Engineer: The target is the bacterial sugar phosphate isomerase YwlF.

Target sequence: MNPSAILFKLLKHPLYLKEVSAMKIAVGSDERTYLTDFVIEELRKRGFEVELYGPPAGESIQWAEVAQKVAEKVASGECKQGILFCWTGTGVSIAANKVPGIRAALCTDAETARGARKWNDANILAMSLRLTSPIVAKEILDAWFSTGPEEEERPNIEKVKDIERKYTQC

Starting minibinder sequence: MSKIVKEIIELAKSGEDREKLKELVDEAAYEMDLEEFLEMLDEIVENVDDDTLEDFFEFILEENEDNPVTMNFVIRFIKRFA

Here is the predicted structure of the unmutated complex.
């Protein structure tokens, strides 16, 4: 049997279809630095497809607009997750969280990243350009991408959605 | 063919130790870059019959949901035939 016939059958597999869309990560920053370049390369080495926003993409836009662009890609489902940088990480976190459906978490270390995924179902990772070394960033990425949300926390995540719904509709 | 690739092929054919098979595939994804991993999958495709090959890919897809590197590499391989 032709190997291409077996692989063609796999192209229709439910897990393949789910994961081919899940491998897209939106990445944005209001400045291009050694840290942004390092993280982008790490994601690509891990097989992710990376969509870039702001100075890393050659766009001259500021932290709030960068955060908006990334957050909208994640909220629409076009990218499953996003990564944002600014000087402190605080601005992009605040701005991203204004977009319905977004749970942006500013993480300073692997344990915070693990908790953000495990307990908060965070879908956007924010990092400080000032604080985060490449070594710490790698640890954060390792924890973030190896951790999924706990089912026990679903009621609290639903409460966050309820709060959002209450204050973003007429 | 490298030692790890031969062992993966043997475990895929026998079906006897799925936990070890997963461990070796994940180790390969950790140690190899994308191009090397794709070459490994090409070797597996060339050395395994069609029924075993189908079982192998279905197992890997089902057992690597929480390992994004392995999953991404396997998806990149399958996507090349789209």
């Amino acid at each position: 049997m032709n190997p291409s016939a077996i692989l063609f059958k796999l192209l229709k597999h439910p897990l393949y279809l789910k994961e081919v869309s899940a491998m897209k990560i939106a990445v944005g920053s209001d400045e291009r630095t050694y840290l942004t370049d390092f993280v982008i390369e790490e994601l690509r080495k891990r097989g992710f497809e990376v969509e870039l926003y702001g100075p890393p993409a050659g766009e001259s836009i500021q932290w709030a607009e960068v955060a908006q662009k990334v957050a909208e890609k994640v909220a629409s489902g076009e990218c499953k997750q996003g990564i944002l940088f600014c000087w402190t990480g605080t601005g992009v976190s605040i701005a991203a969280n204004k977009v319905p459906g977004i749970r942006a978490a500013l993480c300073t270390d692997a344990e915070t990243a693990r908790g953000a995924r495990k307990w908060n179902d965070a879908n956007i990772l924010a990092m400080s350009l000032r604080l985060t070394s490449p070594i710490v960033a790698k640890e954060i990425l390792d924890a973030w991408f190896s951790t999924g949300p706990e089912e026990e926390e679903r009621p609290n995540i639903e409460k966050v959605k309820d709060i959002e719904r209450k204050y973003t509709q007429c | 063919m490298s030692k790890i690739v031969k062992e993966i092929i043997e475990l895929a054919k026998s079906g006897e130790d799925r936990e070890k098979l997963k461990e070796l595939v994940d180790e390969a994804a950790y140690e190899m870059d994308l191009e090397e991993f794709l070459e490994m999958l090409d070797e597996i495709v060339e050395n395994v019959d069609d029924d075993t090959l189908e079982d192998f890919f279905e197992f890997i897809l089902e057992e690597n949901e929480d390992n994004p590197v392995t999953m991404n590499f396997v998806i990149r391989f399958i996507k090349r035939f789209a």

Analyst: All structures and binding outcomes here come from computational prediction, not measurement.

Engineer: What happens with binder Pro68 to Tyr, Asn72 to Asp and Ile75 to Val, all in helix 5?

Analyst: They are predicted to destabilize the complex greatly, leaving no reliable pose. Originally, Pro68 meets target Phe145, Asn72 hydrogen-bonds to the backbone of target Arg46, and Ile75 lies against target Tyr16, Glu19, Val20 and Met23. Aspartate lacks asparagine's amide donor and valine covers less surface, so either could contribute.

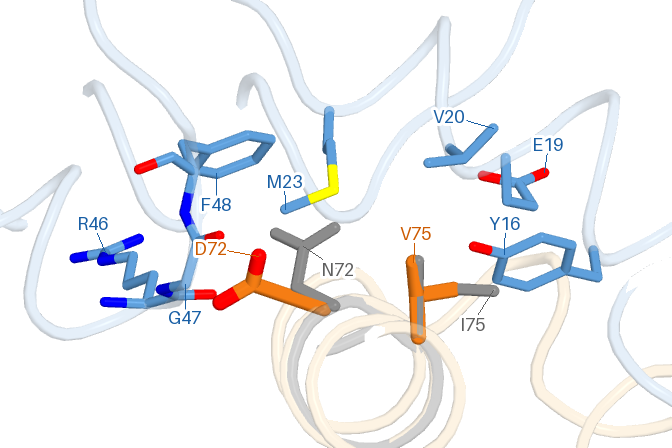
Ile75 to Val and Asn72 to Asp, overlaid on the earlier pose near target Tyr16, Met23 and Arg46, with old side chains gray, new ones orange and target residues blue. In every panel, a dashed line is a polar contact in that particular model; the text goes by what most predictions agree on, which may be fewer bonds.

Engineer: And Asp50 to Glu with Glu54 to Arg, in helix 4?

Analyst: The pair is predicted to destabilize the complex severely, with no dependable placement. Asp50 originally touches target Met1 and Ile6, while Glu54 forms a salt bridge with target Lys9. Arginine would plausibly turn that attraction into repulsion.

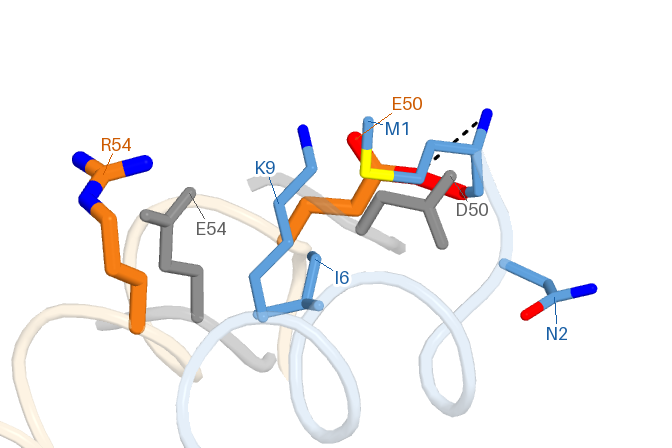
Asp50 to Glu and Glu54 to Arg near target Met1, Ile6 and Lys9.

Engineer: What about Glu54 to Asp, Ile75 to Val, Arg76 to Met and Ala82 to Leu?

Analyst: These are also predicted to destabilize the complex greatly, and the pose is uncertain. Aspartate may fall short of target Lys9, and methionine lacks the polar tip that probably bonds Arg76 to the backbone of target Gly47. Position 75 shrinks again, while 82 grows beside target Leu11. No single cause can be separated.

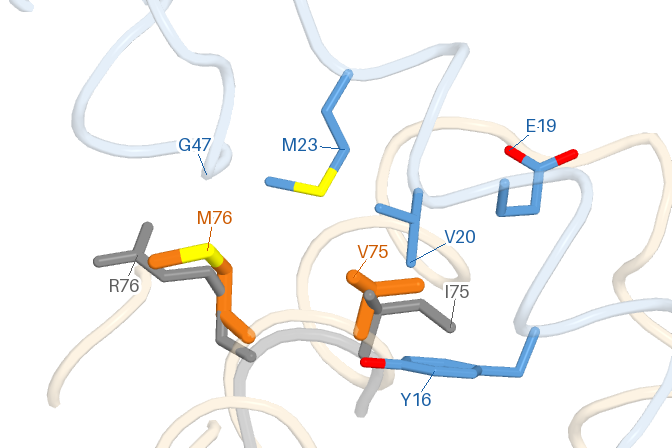
Ile75 to Val and Arg76 to Met near target Tyr16, Met23 and Gly47.

Engineer: How do Glu58 to Ile in helix 4 and Asp66 to Lys in the following loop fare?

Analyst: They are predicted to stabilize the complex, and this variant becomes the running best. Ile58 keeps glutamate's contact with target His13 and adds target Leu10, a natural partner for a hydrocarbon side chain. Asp66 has no lasting partner, whereas Lys66 pairs with target Glu19, despite the like charge of target Lys18 nearby. Either could explain the gain.

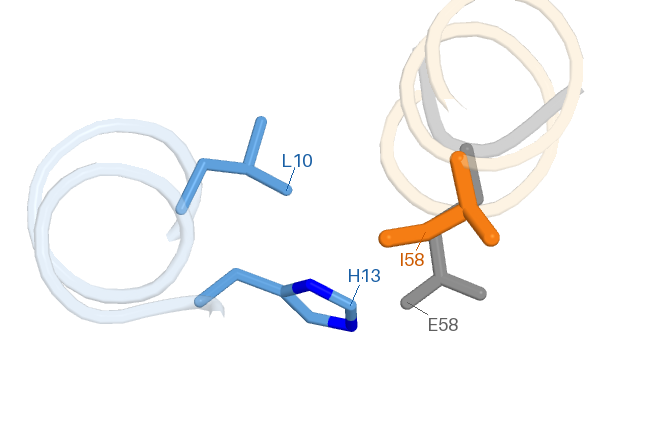
Glu58 to Ile beside target Leu10 and His13.

Engineer: From there, what about Asn67 to Asp in that loop, with Phe73 to Met and Ile78 to Leu in helix 5?

Analyst: This combination is predicted to destabilize the complex. Neither residue at 67 holds the target. Met73 only grazes target Gly47, where phenylalanine rests, and Leu78 keeps target Leu10 and Tyr16 but loses Leu11. Binder Ile58 also loses its contacts, suggesting looser packing overall.

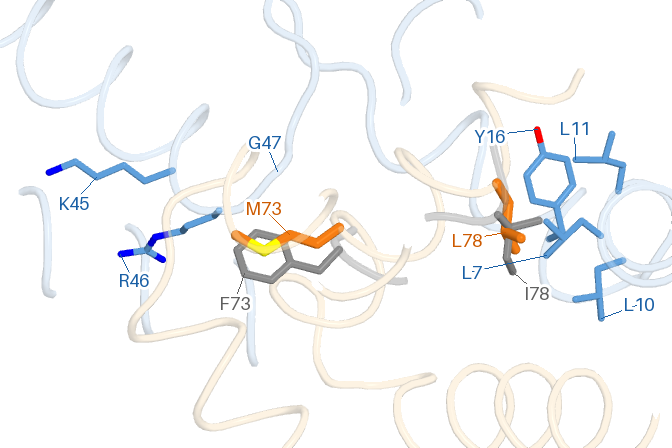
Ile78 to Leu and Phe73 to Met near target Leu10, Leu11, Tyr16 and Gly47.

Engineer: And Lys66 to Arg, Arg76 to Ser and Lys79 to Ala?

Analyst: Together they are predicted to destabilize the complex sharply, with no trustworthy pose. Position 66 stays positive, but alanine cannot reproduce Lys79's salt bridge to target Glu49, and serine is probably too short to reach target Met23 and Gly47 as Arg76 does.

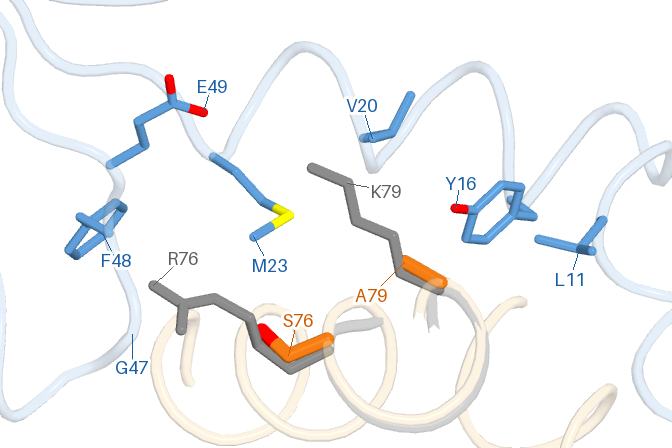
Arg76 to Ser and Lys79 to Ala near target Val20, Met23, Gly47 and Glu49.

Engineer: What do Leu61 to Phe, Met71 to Arg, Arg76 to Ser and Ile78 to Tyr do?

Analyst: They are predicted to destabilize the complex greatly, and the binder shifts. Arg71 gains a salt bridge to target Glu19, but binder Lys66 loses its own. Phe61 loses target Leu15, Ser76 has no stable partner, and Tyr78 gives up target Leu10 and Tyr16, keeping only Leu11. The rings may be too bulky for the original fit.

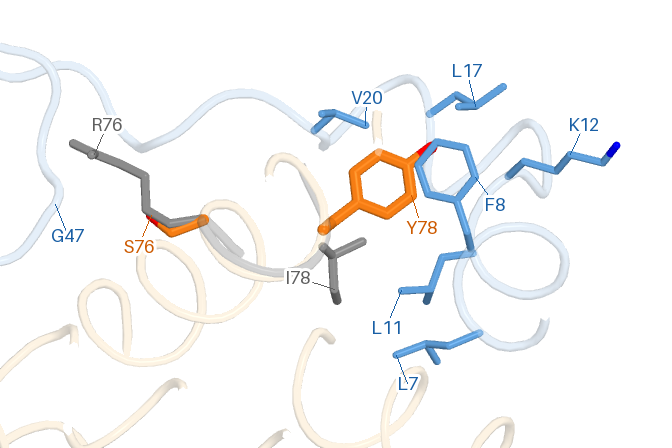
Ile78 to Tyr and Arg76 to Ser near target Leu11, Val20 and Gly47.

Engineer: How about Pro68 to Met with Ile78 to Leu?

Analyst: The variant is predicted to destabilize the complex. Proline touches only target Phe145, while Met68 also reaches target Phe48, Lys80 and Gln81. It bonds to Phe145 backbone to backbone too, using an amide hydrogen that proline lacks. However, Leu78 loses target Leu11 and binder Lys66 loses target Glu19, which may outweigh those gains.

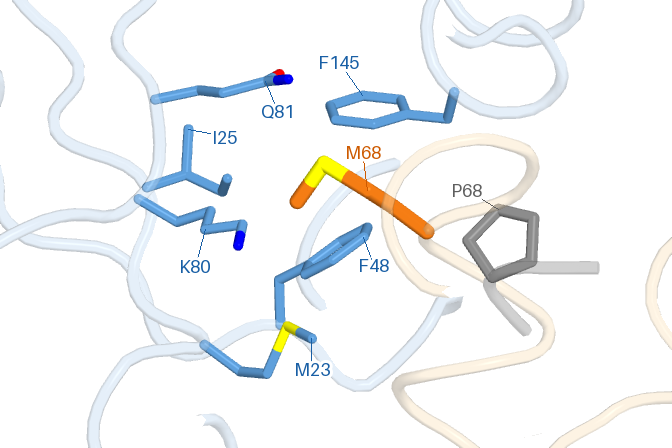
Pro68 to Met among target Phe48, Lys80, Gln81 and Phe145.

Engineer: And Pro68 to Met and Ile78 to Leu together with Asn67 to Asp?

Analyst: That set is predicted to stabilize the complex, so all three carry forward in the running best. Asp67 now touches target Ser146, Met68 additionally reaches target Met23, and Leu78 adds target Leu7. Binder Tyr30 also engages target Asp142 and Ser146. Only Asp67 distinguishes this from the previous variant, so it helps in this setting, perhaps by seating the loop beside Met68.

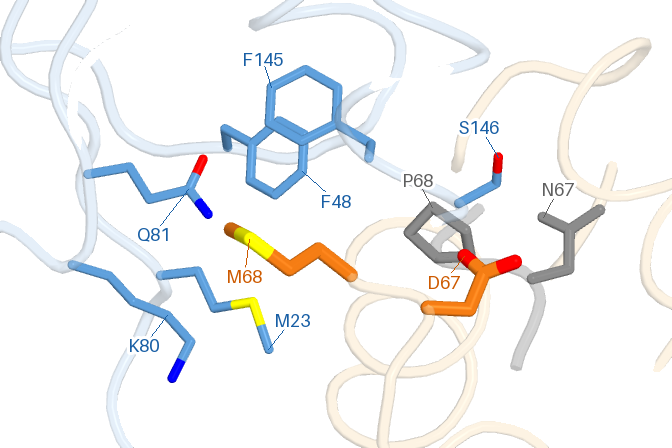
Pro68 to Met and Asn67 to Asp near target Met23, Phe48, Phe145 and Ser146.

Engineer: What about Ile75 to Phe and Phe81 to Tyr, in helix 5?

Analyst: The complex's predicted stability is essentially unchanged, and neither is adopted. Phe75 keeps target Tyr16 and Glu19, trading Val20 for Leu15 and Met23. Tyr81 keeps target Leu7 and adds Ser4. Lost contacts at binder Ile58, Glu62 and Met71 may offset the wider coverage.

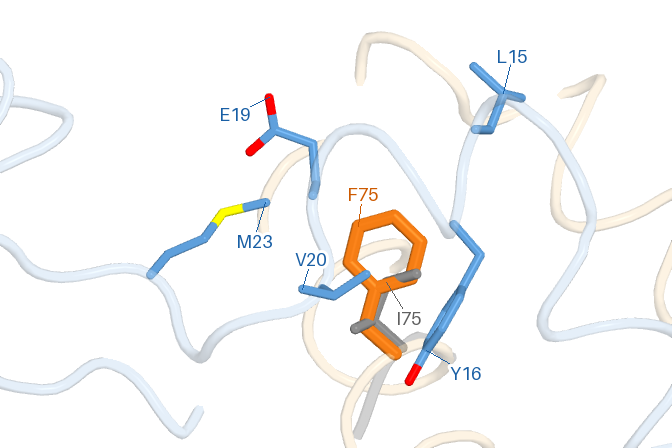
Ile75 to Phe among target Leu15, Tyr16, Glu19, Val20 and Met23.

Engineer: And Tyr30 to Trp in helix 2, Asp33 to Glu just after it, and Asp50 to Glu?

Analyst: These are predicted to destabilize the complex substantially. Trp30 still lies on target Asp142 and Ser146 but loses tyrosine's backbone hydrogen bonds to target Phe145 and Ser146, probably for want of its hydroxyl. Glu33 loses aspartate's contact with target Lys45, and binder Leu34 loses its backbone bond there. Glu50 keeps target Ile6 and adds Met1.

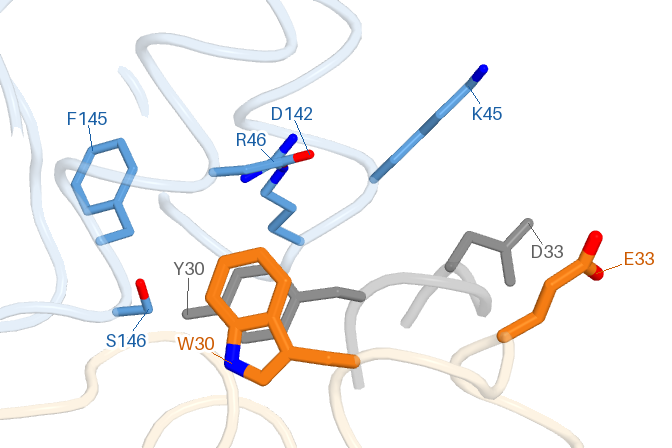
Tyr30 to Trp and Asp33 to Glu near target Lys45, Asp142, Phe145 and Ser146.

Engineer: How do Met68 to Ile and Val69 to Gln compare?

Analyst: They are predicted to destabilize the complex heavily. The shorter, branched Ile68 loses target Gln81. Gln69 gains a hydrogen bond to the backbone of target Arg46 but loses valine's contact with target Phe145. A polar amide may suit that aromatic patch poorly.

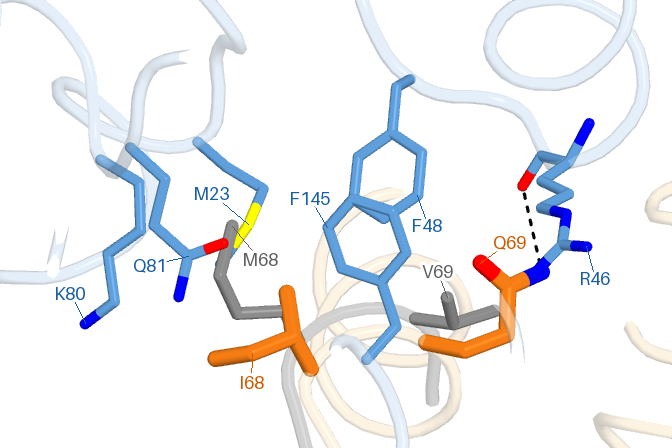
Met68 to Ile and Val69 to Gln near target Arg46, Phe48, Gln81 and Phe145.

Engineer: What about Glu62 to Gln in helix 4, with Phe73 to Leu?

Analyst: This pair is predicted to destabilize the complex greatly. Gln62 gives up glutamate's hydrogen bond to target His13 and rests on target Leu15 instead. Leu73 meets target Arg46 just as phenylalanine does. These modest changes don't readily explain so large a drop.

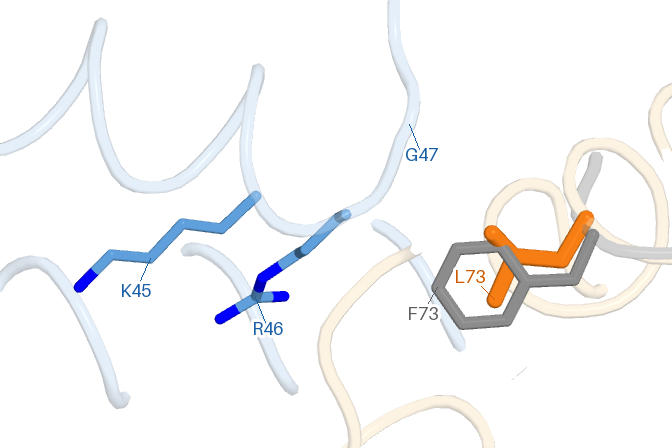
Phe73 to Leu near target Lys45, Arg46 and Gly47.

Engineer: And Asp67 to Asn, Met68 to Asp, Val69 to Ile and Asn72 to Val?

Analyst: The four are predicted to destabilize the complex severely. Asp68 forms a salt bridge with target Lys80 but loses target Met23 and Phe48. Ile69 keeps only target Phe145, and Asn67 scarcely reaches target Ser146. Val72 loses asparagine's bonds to the backbone of target Arg46 and Gly47. The new charge pair apparently cannot repay those losses.

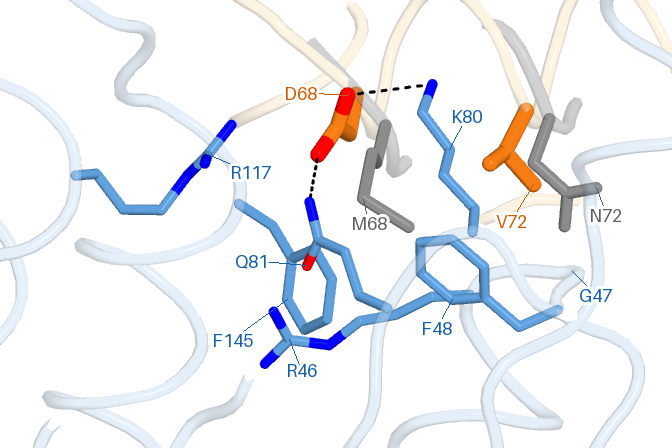
Met68 to Asp and Asn72 to Val near target Arg46, Gly47, Phe48 and Lys80.

Engineer: What happens with Glu62 to Gln, Val69 to Lys, Met71 to Ile and Phe81 to Tyr?

Analyst: They are predicted to destabilize the complex by a wide margin. Lys69 loses target Phe48 and Phe145, keeping only target Arg46, whose like charge may be unwelcome. Gln62 again loses target His13, and Ile71 loses target Met23. Tyr81 retains target Leu7.

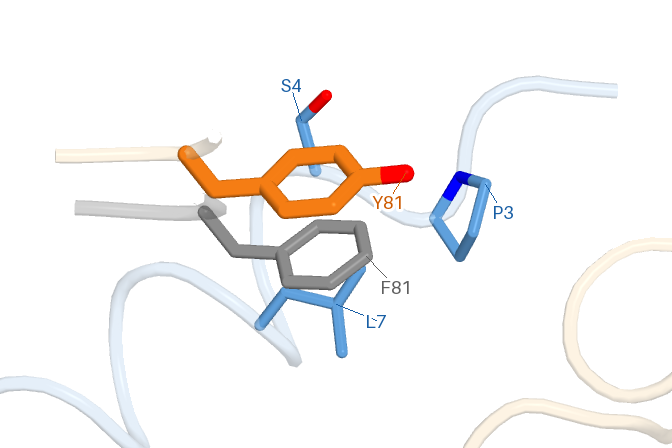
Phe81 to Tyr near target Pro3, Ser4 and Leu7.

Engineer: And Leu34 to Ile in helix 3, with Leu61 to Met, Phe73 to Met and Ile75 to Phe?

Analyst: This variant is predicted to stabilize the complex and becomes the running best. Ile34 keeps the backbone bond to target Lys45 and adds packing there. Met61 and Met73 retain target His13 and Arg46 respectively. Phe75 again spreads onto target Leu15 and Met23, while binder Lys79 gains target Tyr16. Better nonpolar fit is plausible, but no mutation is isolated.

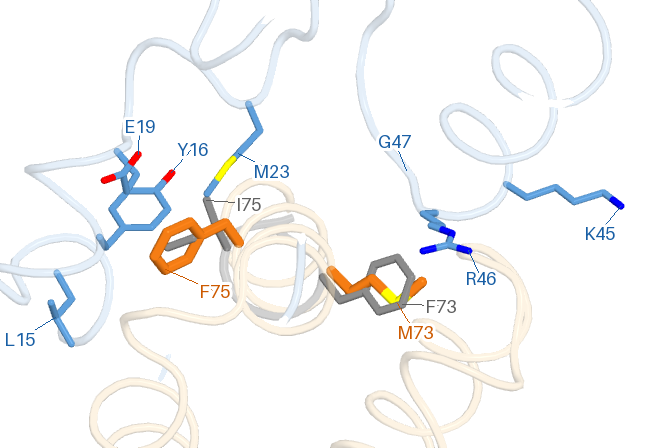
Ile75 to Phe and Phe73 to Met near target Leu15, Tyr16, Met23 and Arg46.

Engineer: Which design is best overall?

Analyst: That last variant, which is predicted to stabilize the complex far more than the starting binder, with a confidently modelled interface.

Final sequence: MSKIVKEIIELAKSGEDREKLKELVDEAAYEMDIEEFLEMLDEIVENVDDDTLEDFFIFIMEENEKDMVTMNMVFRFLKRFA

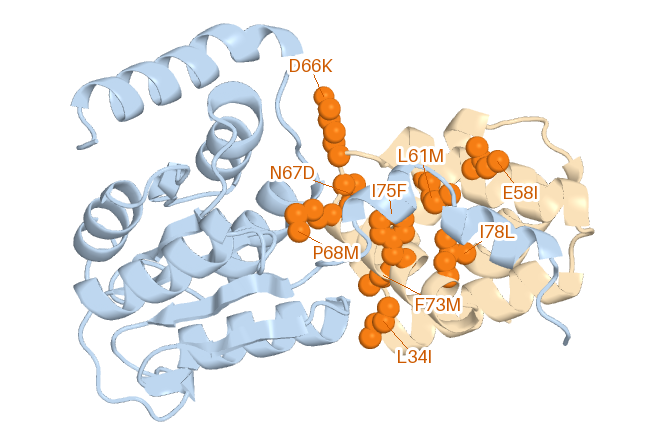
The final complex, with the target pale blue, the binder pale orange and side chains that differ from the start as orange spheres.

Engineer: So what does this target want from a binder?

Analyst: The predictions favor broad nonpolar coverage. Binder Leu53, Phe57, Ile58, Phe77, Leu78 and Phe81 cover the patch formed by target Leu7 and Leu10, and Phe75 lies across target Leu15, Tyr16 and Met23. A long, flexible Met68 and a small Val69 meet target Phe48 and Phe145, with Asp67 alongside.

They also favor precisely placed polar groups: binder Asn72 and Arg76 for the target backbone at Arg46 and Gly47, Tyr30 for that at Ser146, and Glu54 for target Lys9. Binder Ile34 adds a backbone bond to target Lys45.

The predictions disfavor variants that reverse the charge at binder position 54, put charges at 68 or 69, shorten 75 or 76, or replace Asn72 or Glu62. Those mutations all come in groups, so individual blame stays uncertain, and extra contacts alone do not guarantee a predicted gain.